Minibinder variants against shikimate kinase

The target was shikimate kinase from Desulforapulum autotrophicum.

Target sequence: MDMKRKTNIVLIGMPAAGKSTIGVLLAKKLGLSFMDTDLVIQAREKKLLPEIIAQRGIDRFLELEERCLCSLGVTDSVIATGGSAVYSGQAMAALGGTGVLVYLETGLDALETRLSSLDSRGVVRSRGQSVADLYRERIPLYQKYADVTVPCGSMTPDQVLSTLMNIKQIVKG

Starting binder: GRREMLEVLAEFFDEEHRERAAEAFRREDYDEVLEVIAEQYRVPAESLSTFKSVLEYGDDRMLRSLMEQFKARQ

Predicted complex (target, then binder):
Amino acid sequence: MDMKRKTNIVLIGMPAAGKSTIGVLLAKKLGLSFMDTDLVIQAREKKLLPEIIAQRGIDRFLELEERCLCSLGVTDSVIATGGSAVYSGQAMAALGGTGVLVYLETGLDALETRLSSLDSRGVVRSRGQSVADLYRERIPLYQKYADVTVPCGSMTPDQVLSTLMNIKQIVKG
Amino acid sequence: GRREMLEVLAEFFDEEHRERAAEAFRREDYDEVLEVIAEQYRVPAESLSTFKSVLEYGDDRMLRSLMEQFKARQ
């Protein structure tokens, strides 16, 4: 009996790392379902993420996120997580129990370019925290929890997808 | 395929917005599809980035799943 069979692929990484786009492409290529956990949180709370954070603060949002991620109950899915998911060790353990955690590693320069617009909606961070501050804080967590790291820096989405398709833990066979 | 995605979109939009959304989707003008969603549901278009990924790269099953989650937020 193989108690370690994992049917999910979980994407972790910074905001603007391409988790939704890469997630959709990967799910389509592998014939898996696609789930965006930020949308699940919004559906359960009946509010947009910025509204939740404005009304309840970041700490309460992180508790809601943890609860959501620990209770997804899905199989055969690509799961795109929010950039703050890695703050919860419980969530990482739950997701890692049913899926391979894949860190989409994107360098700070690329992230700053993608987030150069002043409207960075949905980025969970403390007031006054720069993208660089967030990067420095979160990178050790992504590295800690990842089963697989994909260096996405200068790659196109197609190149990232090709890399993922060559990884044994993701494409069994 | 794309025909099935149009059928899903038709379920998502009311009579006032349905034709505009379908026409935009056929032209691959996904930003306009997001604008129609934003108008009908009174949400900011920038909150719809995952919809853009699914419209552009996904399929009808993903789109239906996303629509059901979005409607449950209501």

Every structure and outcome here reflects a computed view of the interface, and none was measured in a lab.

Variant 1. A72V changed the binder's Ala72, in helix 5, whose backbone hydrogen-bonded to the target's Lys46. When it was introduced, the predicted complex was weaker than with the starting design, which remained the running best. Val72 held no steady contact, although the binder's Arg61 gained a hydrogen bond to the backbone of target Leu32. A branched side chain may have been too bulky for this close approach.

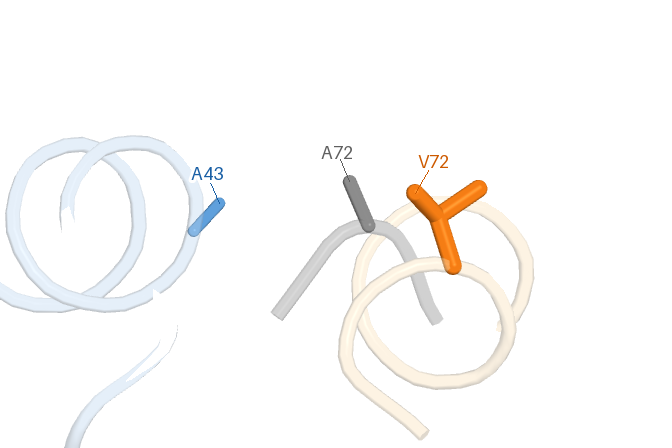
A72V near target Ala43, with the old side chain in gray, the new one in orange and the target in blue. These views use one predicted model apiece and draw its polar contacts as dashes; the text counts only contacts that most of the models share.

Variant 2. Q69F replaced Gln69 in binder helix 5, which only grazed the target's Asp36, Leu39, Val40 and Ala43. The edit was predicted to weaken binding greatly and was dropped. Phe69 rested on target Val40, but the binder's Thr50 and Ser53 lost their contacts with target Ser20, and Thr50 also left target Leu39. The large ring probably pushed the binder out of position.

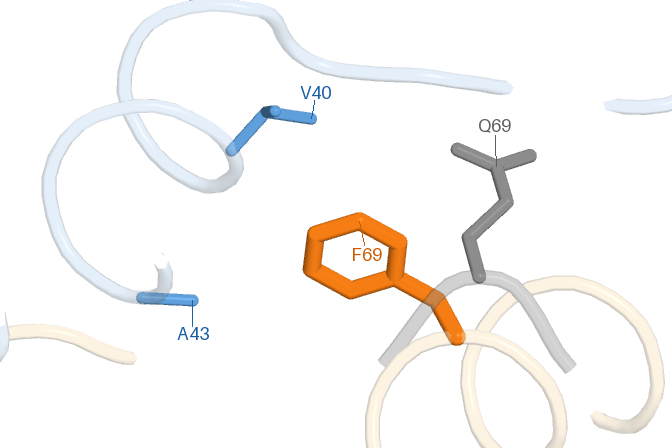
Q69F with target Val40 and Ala43, the old binder laid onto the new pose.

Variant 3. R2P+T50V altered the binder's Arg2, in helix 1 with no steady target contact, and Thr50, in helix 4. Thr50 hydrogen-bonded to the target's Ser20 and Asp36 and lay against its Phe34, Asp36 and Leu39. With both edits, expected affinity stayed about the same, and neither was kept. Pro2 made no lasting contact either, while Val50 retained the packing without the hydrogen bonds. Valine is close to threonine in shape, so fit may have mattered more than the hydroxyl, though T50V was not tried alone.

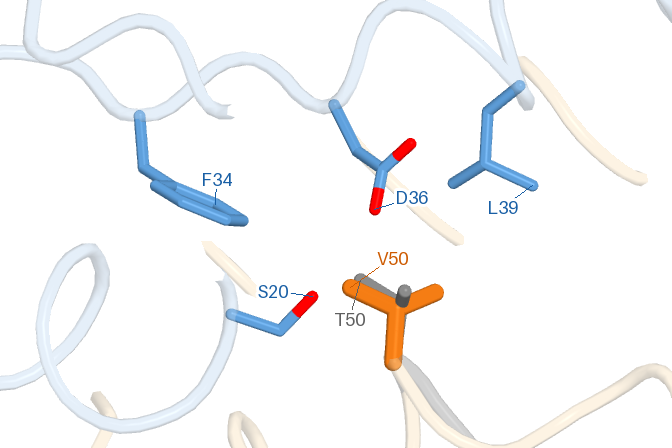
T50V with target Ser20, Phe34, Asp36 and Leu39.

Variant 4. T50I changed the same threonine, with its hydrogen bonds to target Ser20 and Asp36. The prediction was a regression from the running best, so Thr50 stayed. Ile50 touched the target's Ser20, Phe34, Asp36 and Leu39 but formed no hydrogen bonds. Since valine had also lacked them, isoleucine's extra carbon was the likelier problem in this partly polar site.

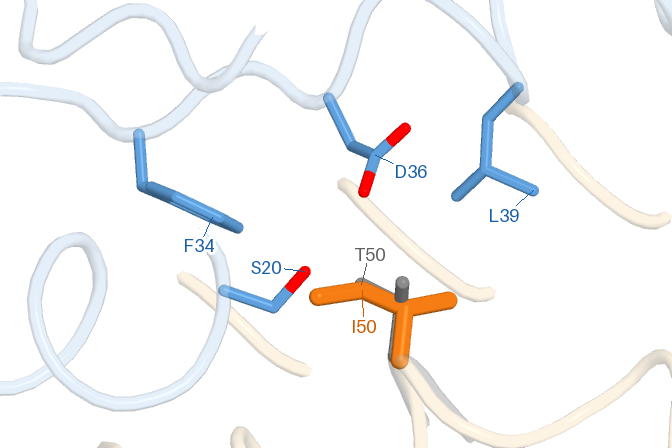
T50I with target Ser20, Phe34, Asp36 and Leu39.

Variant 5. Y57M replaced Tyr57 in binder helix 4, which lay against Thr21 and Leu25 on a target helix. Predicted affinity was far lower than for the running best, and the edit was discarded. The variant could not be placed on the target with confidence, so its contacts were unknown. Flexible methionine may have been a poor substitute for a broad, rigid ring.

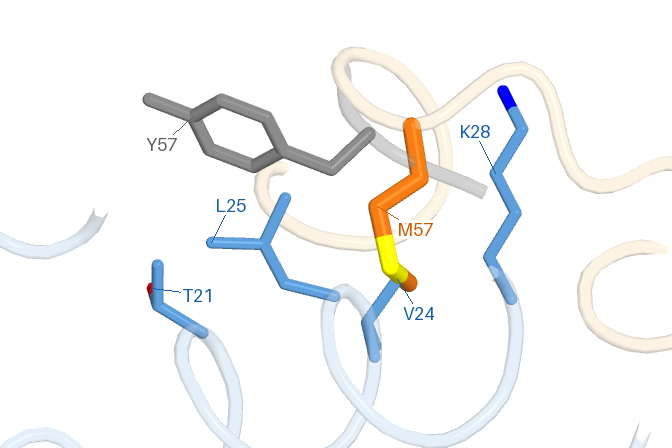
Y57M with target Thr21, Val24, Leu25 and Lys28, the variant laid onto the earlier design's pose.

Variant 6. R73I changed Arg73, near the end of binder helix 5, which leaned on the target's Gln42, Lys46 and Leu48. Modelled binding was better, and this variant became the running best. Ile73 sat against target Gln42, Ala43, Lys46 and Lys47. In this design, a compact hydrophobic group may have fitted the end of the target helix better, while removing a positive charge from beside two lysines.

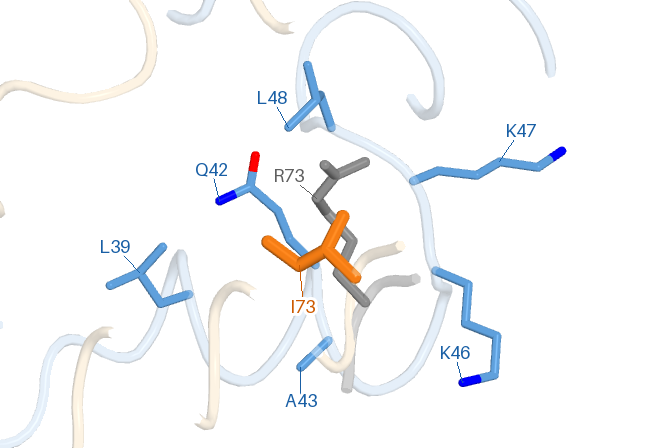
R73I with target Gln42, Ala43, Lys46, Lys47 and Leu48.

Variant 7. P44D replaced Pro44, in the binder loop before helix 4, which by then only brushed target Leu48. With this edit the predicted complex was tighter, and it was carried forward alongside R73I. Asp44 settled against the target's Pro50. The binder's Arg42 gained a salt bridge to target Glu51, its Ser47 hydrogen-bonded to target Gln42, and its Glu46 no longer sat near the like-charged target Asp119. Replacing the rigid proline probably let the loop settle differently, though no single contact could be credited.

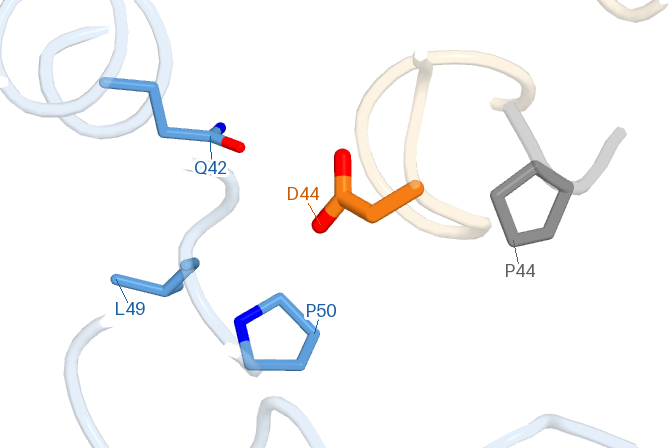
P44D with target Gln42, Leu49 and Pro50, the old binder laid onto the new pose.

Variant 8. M62F changed Met62 in binder helix 5, which rested on the target's Ala27, Lys28 and Phe34. The prediction suggested essentially unchanged binding, and the edit was not kept. Phe62 preserved those contacts and also reached target Val24 and Ser33. The patch seemed to have room for a ring, but methionine probably covered it well enough already.

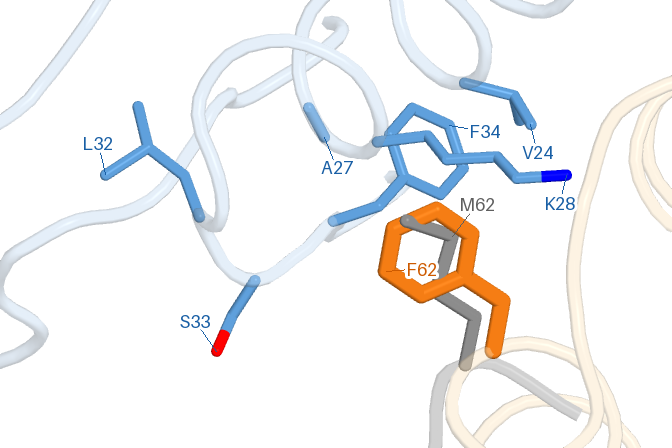
M62F with target Val24, Ala27, Lys28, Ser33 and Phe34.

Variant 9. Y57F removed the hydroxyl from the binder's Tyr57, which lay on target Thr21 and Leu25. Affinity was expected to stay about level, so tyrosine remained. Phe57 touched the same two residues. Together with the methionine result, this suggested that the aromatic ring mattered and the hydroxyl added little.

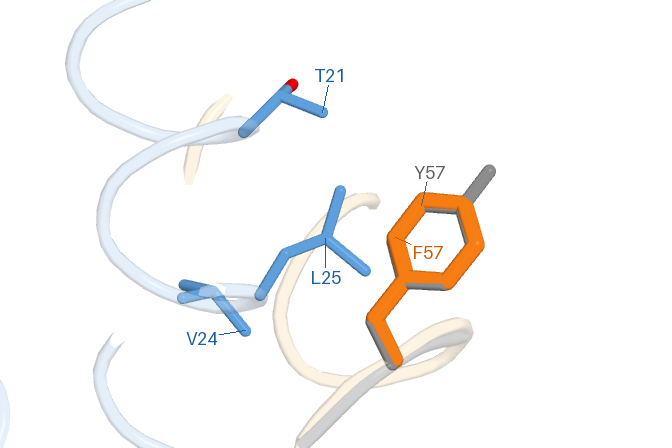
Y57F with target Thr21, Val24 and Leu25.

Variant 10. D44E lengthened the binder's Asp44, which sat against target Pro50. The computed outcome was a step down from the running best, and the edit was dropped. Glu44 left Pro50 and only skimmed target Arg121. The salt bridge from binder Arg42 to target Glu51 disappeared, as did the hydrogen bond from binder Ser47 to target Gln42. With the charge unchanged, aspartate's shorter length appeared to be what suited this loop.

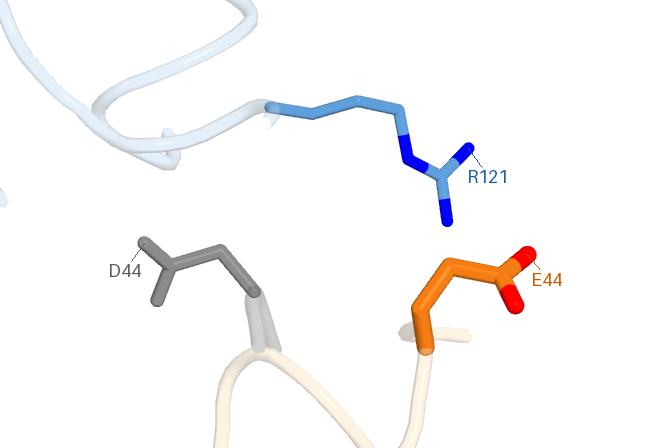
D44E with target Arg121, the old binder laid onto the new pose.

Variant 11. Y57Q+G58E changed the binder's Tyr57, which lay on target Thr21 and Leu25, and the following loop residue Gly58, whose backbone hydrogen-bonded to target Lys28. Predicted affinity fell far below that of the running best, and neither edit was kept. Gln57 retained Leu25 and made its own backbone hydrogen bond to Lys28 but lost Thr21, while Glu58 had no stable contact. More distant binder contacts with target Ser20, Gln42 and Pro50 also went. Losing the ring, the glycine or both could have been responsible.

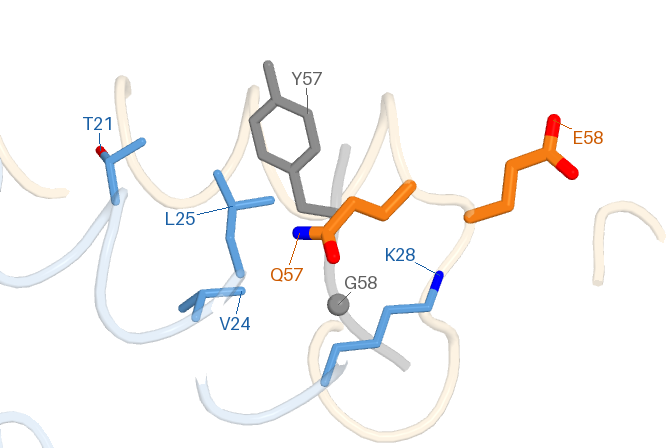
Y57Q+G58E with target Thr21, Val24, Leu25 and Lys28.

Variant 12. M62Y again replaced the binder methionine that rested on target Ala27, Lys28 and Phe34. Modelled binding was on par with the running best, so Met62 stayed. Tyr62 additionally reached target Val24 and Ser33 and hydrogen-bonded to the target backbone at Ala27, Lys28 and Leu32. However, binder Leu66 lost target Leu39, and binder Ile73 lost target Ala43. These losses may have offset the gains, or, as with phenylalanine, the extra contact simply added little.

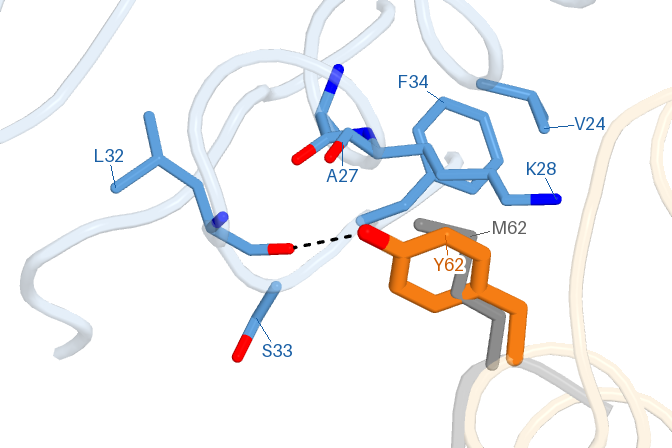
M62Y with target Val24, Ala27, Lys28, Leu32, Ser33 and Phe34.

Variant 13. V54S changed Val54 in binder helix 4, which at this stage made only glancing contact with target Val24. Once it was introduced, the predicted complex was weaker, and the edit was set aside. Ser54 was just as marginal, but binder Thr50 lost its hydrogen bond to target Ser20 and binder Leu66 came off target Leu39. The direct contact did not explain the result; valine may have helped hold the binder's own helices in place.

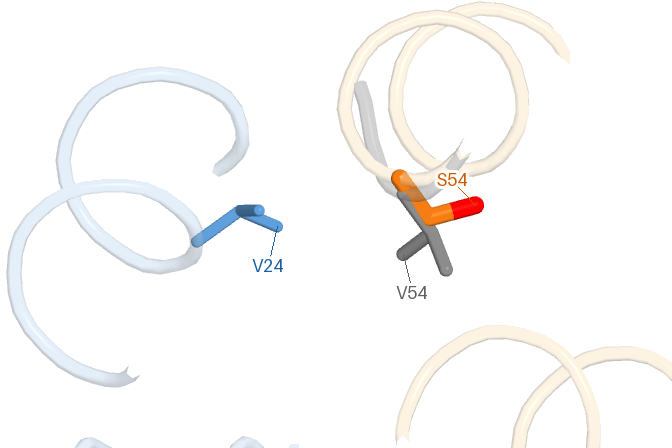
V54S with target Val24.

Variant 14. S65N+L66V altered two neighbors in binder helix 5: Ser65, which had no steady target contact, and Leu66, which pressed on target Leu39. The pair was predicted to strengthen binding and joined R73I and P44D in the running best. Asn65 also stayed clear of the target, Val66 kept the Leu39 contact, and binder Thr50 gained packing against target Asp36. The smaller valine may have allowed a closer fit, but the two edits were never separated.

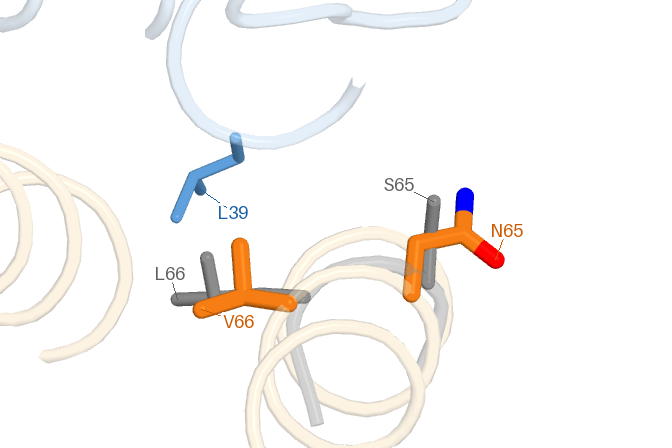
S65N+L66V with target Leu39.

Variant 15. I73R restored the original arginine in place of the binder's Ile73, then lying on target Gln42 and Ala43. Expected affinity hardly moved, and Ile73 was retained. Arg73 hydrogen-bonded to target Gln42 and leaned on target Lys46 and Leu48, while binder Ser47 lost its own bond to Gln42. Isoleucine's earlier advantage therefore seemed to depend on the rest of the binder, which had since changed at positions 44, 65 and 66.

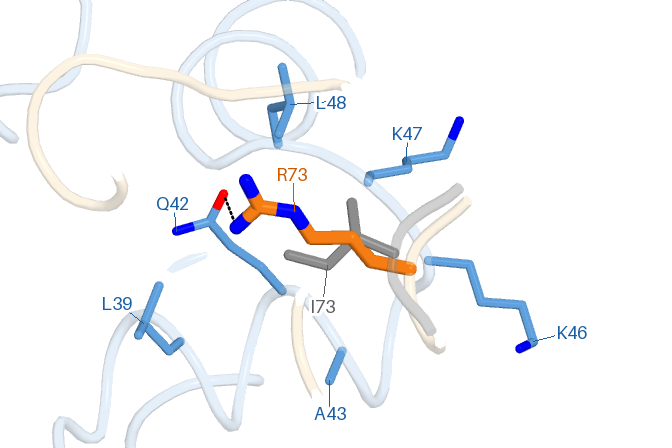
I73R with target Gln42, Ala43, Lys46 and Leu48.

Variant 16. G58S added a small side chain to the binder's Gly58, whose backbone hydrogen-bonded to target Lys28. The prediction showed a large regression from the running best, and glycine stayed. Ser58 only brushed target Val24 and Lys28, and the backbone bond to Lys28 passed to binder Tyr57. Binder contacts with target Phe34, Gln42 and Pro50 were lost farther away. The turn between helices 4 and 5 may have needed a backbone shape that only glycine adopts easily.

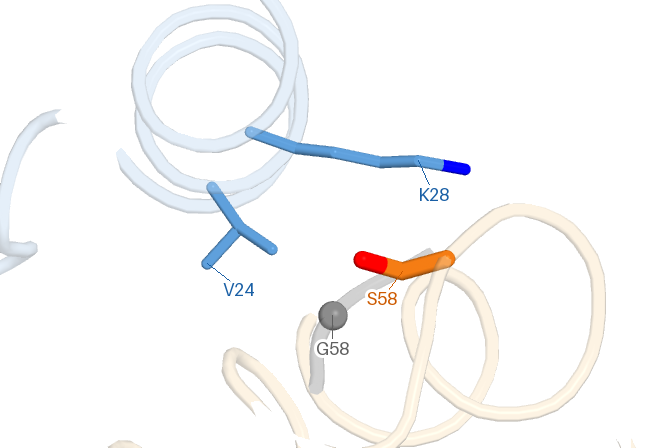
G58S with target Val24 and Lys28.

Variant 17. R42A shortened the binder's loop residue Arg42, which formed a salt bridge with target Glu51. Predicted affinity was similar to that of the running best, and the edit was not adopted. Ala42 made only faint contact with target Leu48. The salt bridge apparently contributed little, as is common for exposed charge pairs, so it was unlikely to be the main reason P44D had helped.

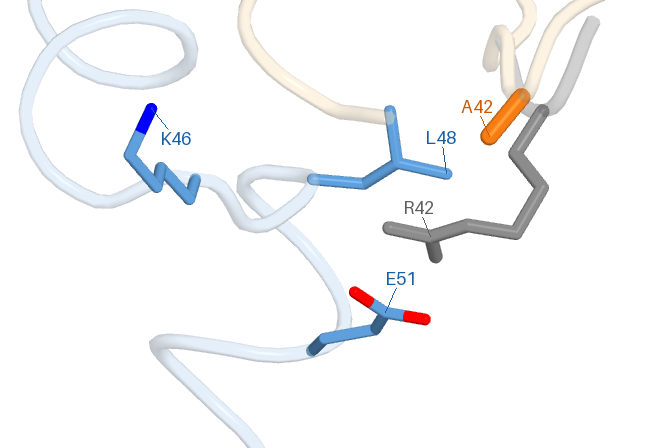
R42A with target Lys46, Leu48 and Glu51.

Variant 18. G58E, this time alone, replaced the binder glycine whose backbone bonded to target Lys28. Modelled binding was far worse than for the running best, and the edit was dropped. Glu58 found no steady partner despite its charge being opposite to the lysine's, and binder Thr50 lost its hold on target Phe34 and Asp36. As with serine, a distorted turn was the likely cause. This edit could by itself account for the result of Y57Q+G58E, leaving the effect of Y57Q unknown.

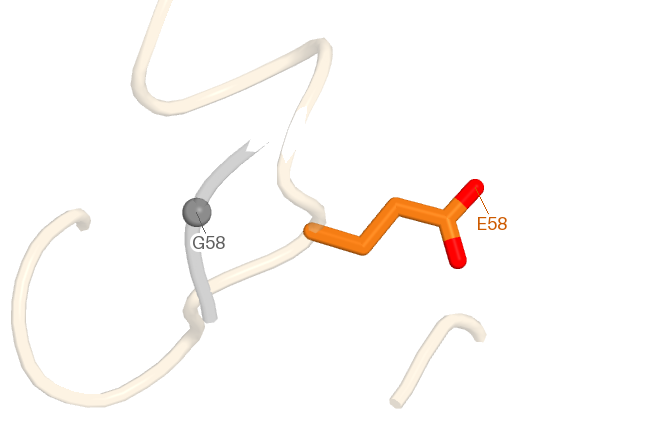
G58E, the old binder laid onto the new pose, with no target residue close enough to be drawn.

The best design overall was variant 14, carrying P44D+S65N+L66V+R73I. It was predicted to bind far better than the starting design, with a confidently modelled interface.

Final binder: GRREMLEVLAEFFDEEHRERAAEAFRREDYDEVLEVIAEQYRVDAESLSTFKSVLEYGDDRMLRNVMEQFKAIQ

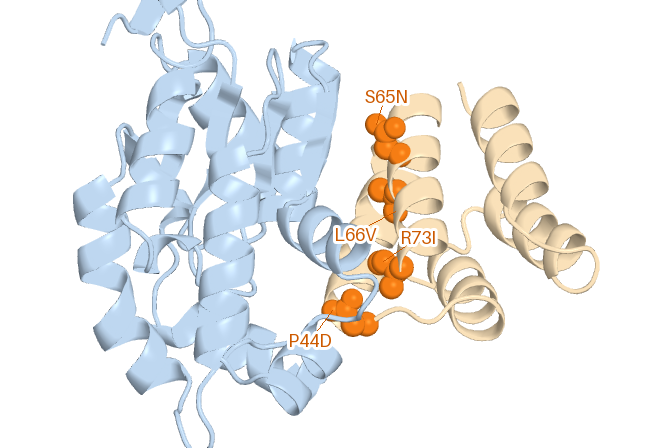
The final complex, with the target in pale blue, the binder in pale orange and side chains that differ from the start as orange spheres.

Against this target, the predictions favored a binder whose helices 4 and 5 carried most of the interface. They called most strongly for an aromatic ring at binder position 57, over target Thr21 and Leu25, and glycine at 58, with its backbone bonded to target Lys28. Position 50 suited threonine, or perhaps the similarly sized valine, beside target Ser20, Phe34 and Asp36. Position 62 accepted methionine, phenylalanine or tyrosine against target Ala27, Lys28 and Phe34.

Elsewhere, the predictions favored a short aspartate at binder position 44 by target Pro50, valine at 54, and alanine at 72 by target Ala43 and Lys46. Valine at 66, on target Leu39, was favored together with asparagine at 65. Isoleucine at 73 helped early but was later interchangeable with arginine, and the salt bridge to target Glu51 appeared dispensable. The predictions argued against serine or glutamate at binder position 58, methionine at 57, serine at 54, and the larger side chains tried at 44 (glutamate), 50 (isoleucine), 69 (phenylalanine) and 72 (valine).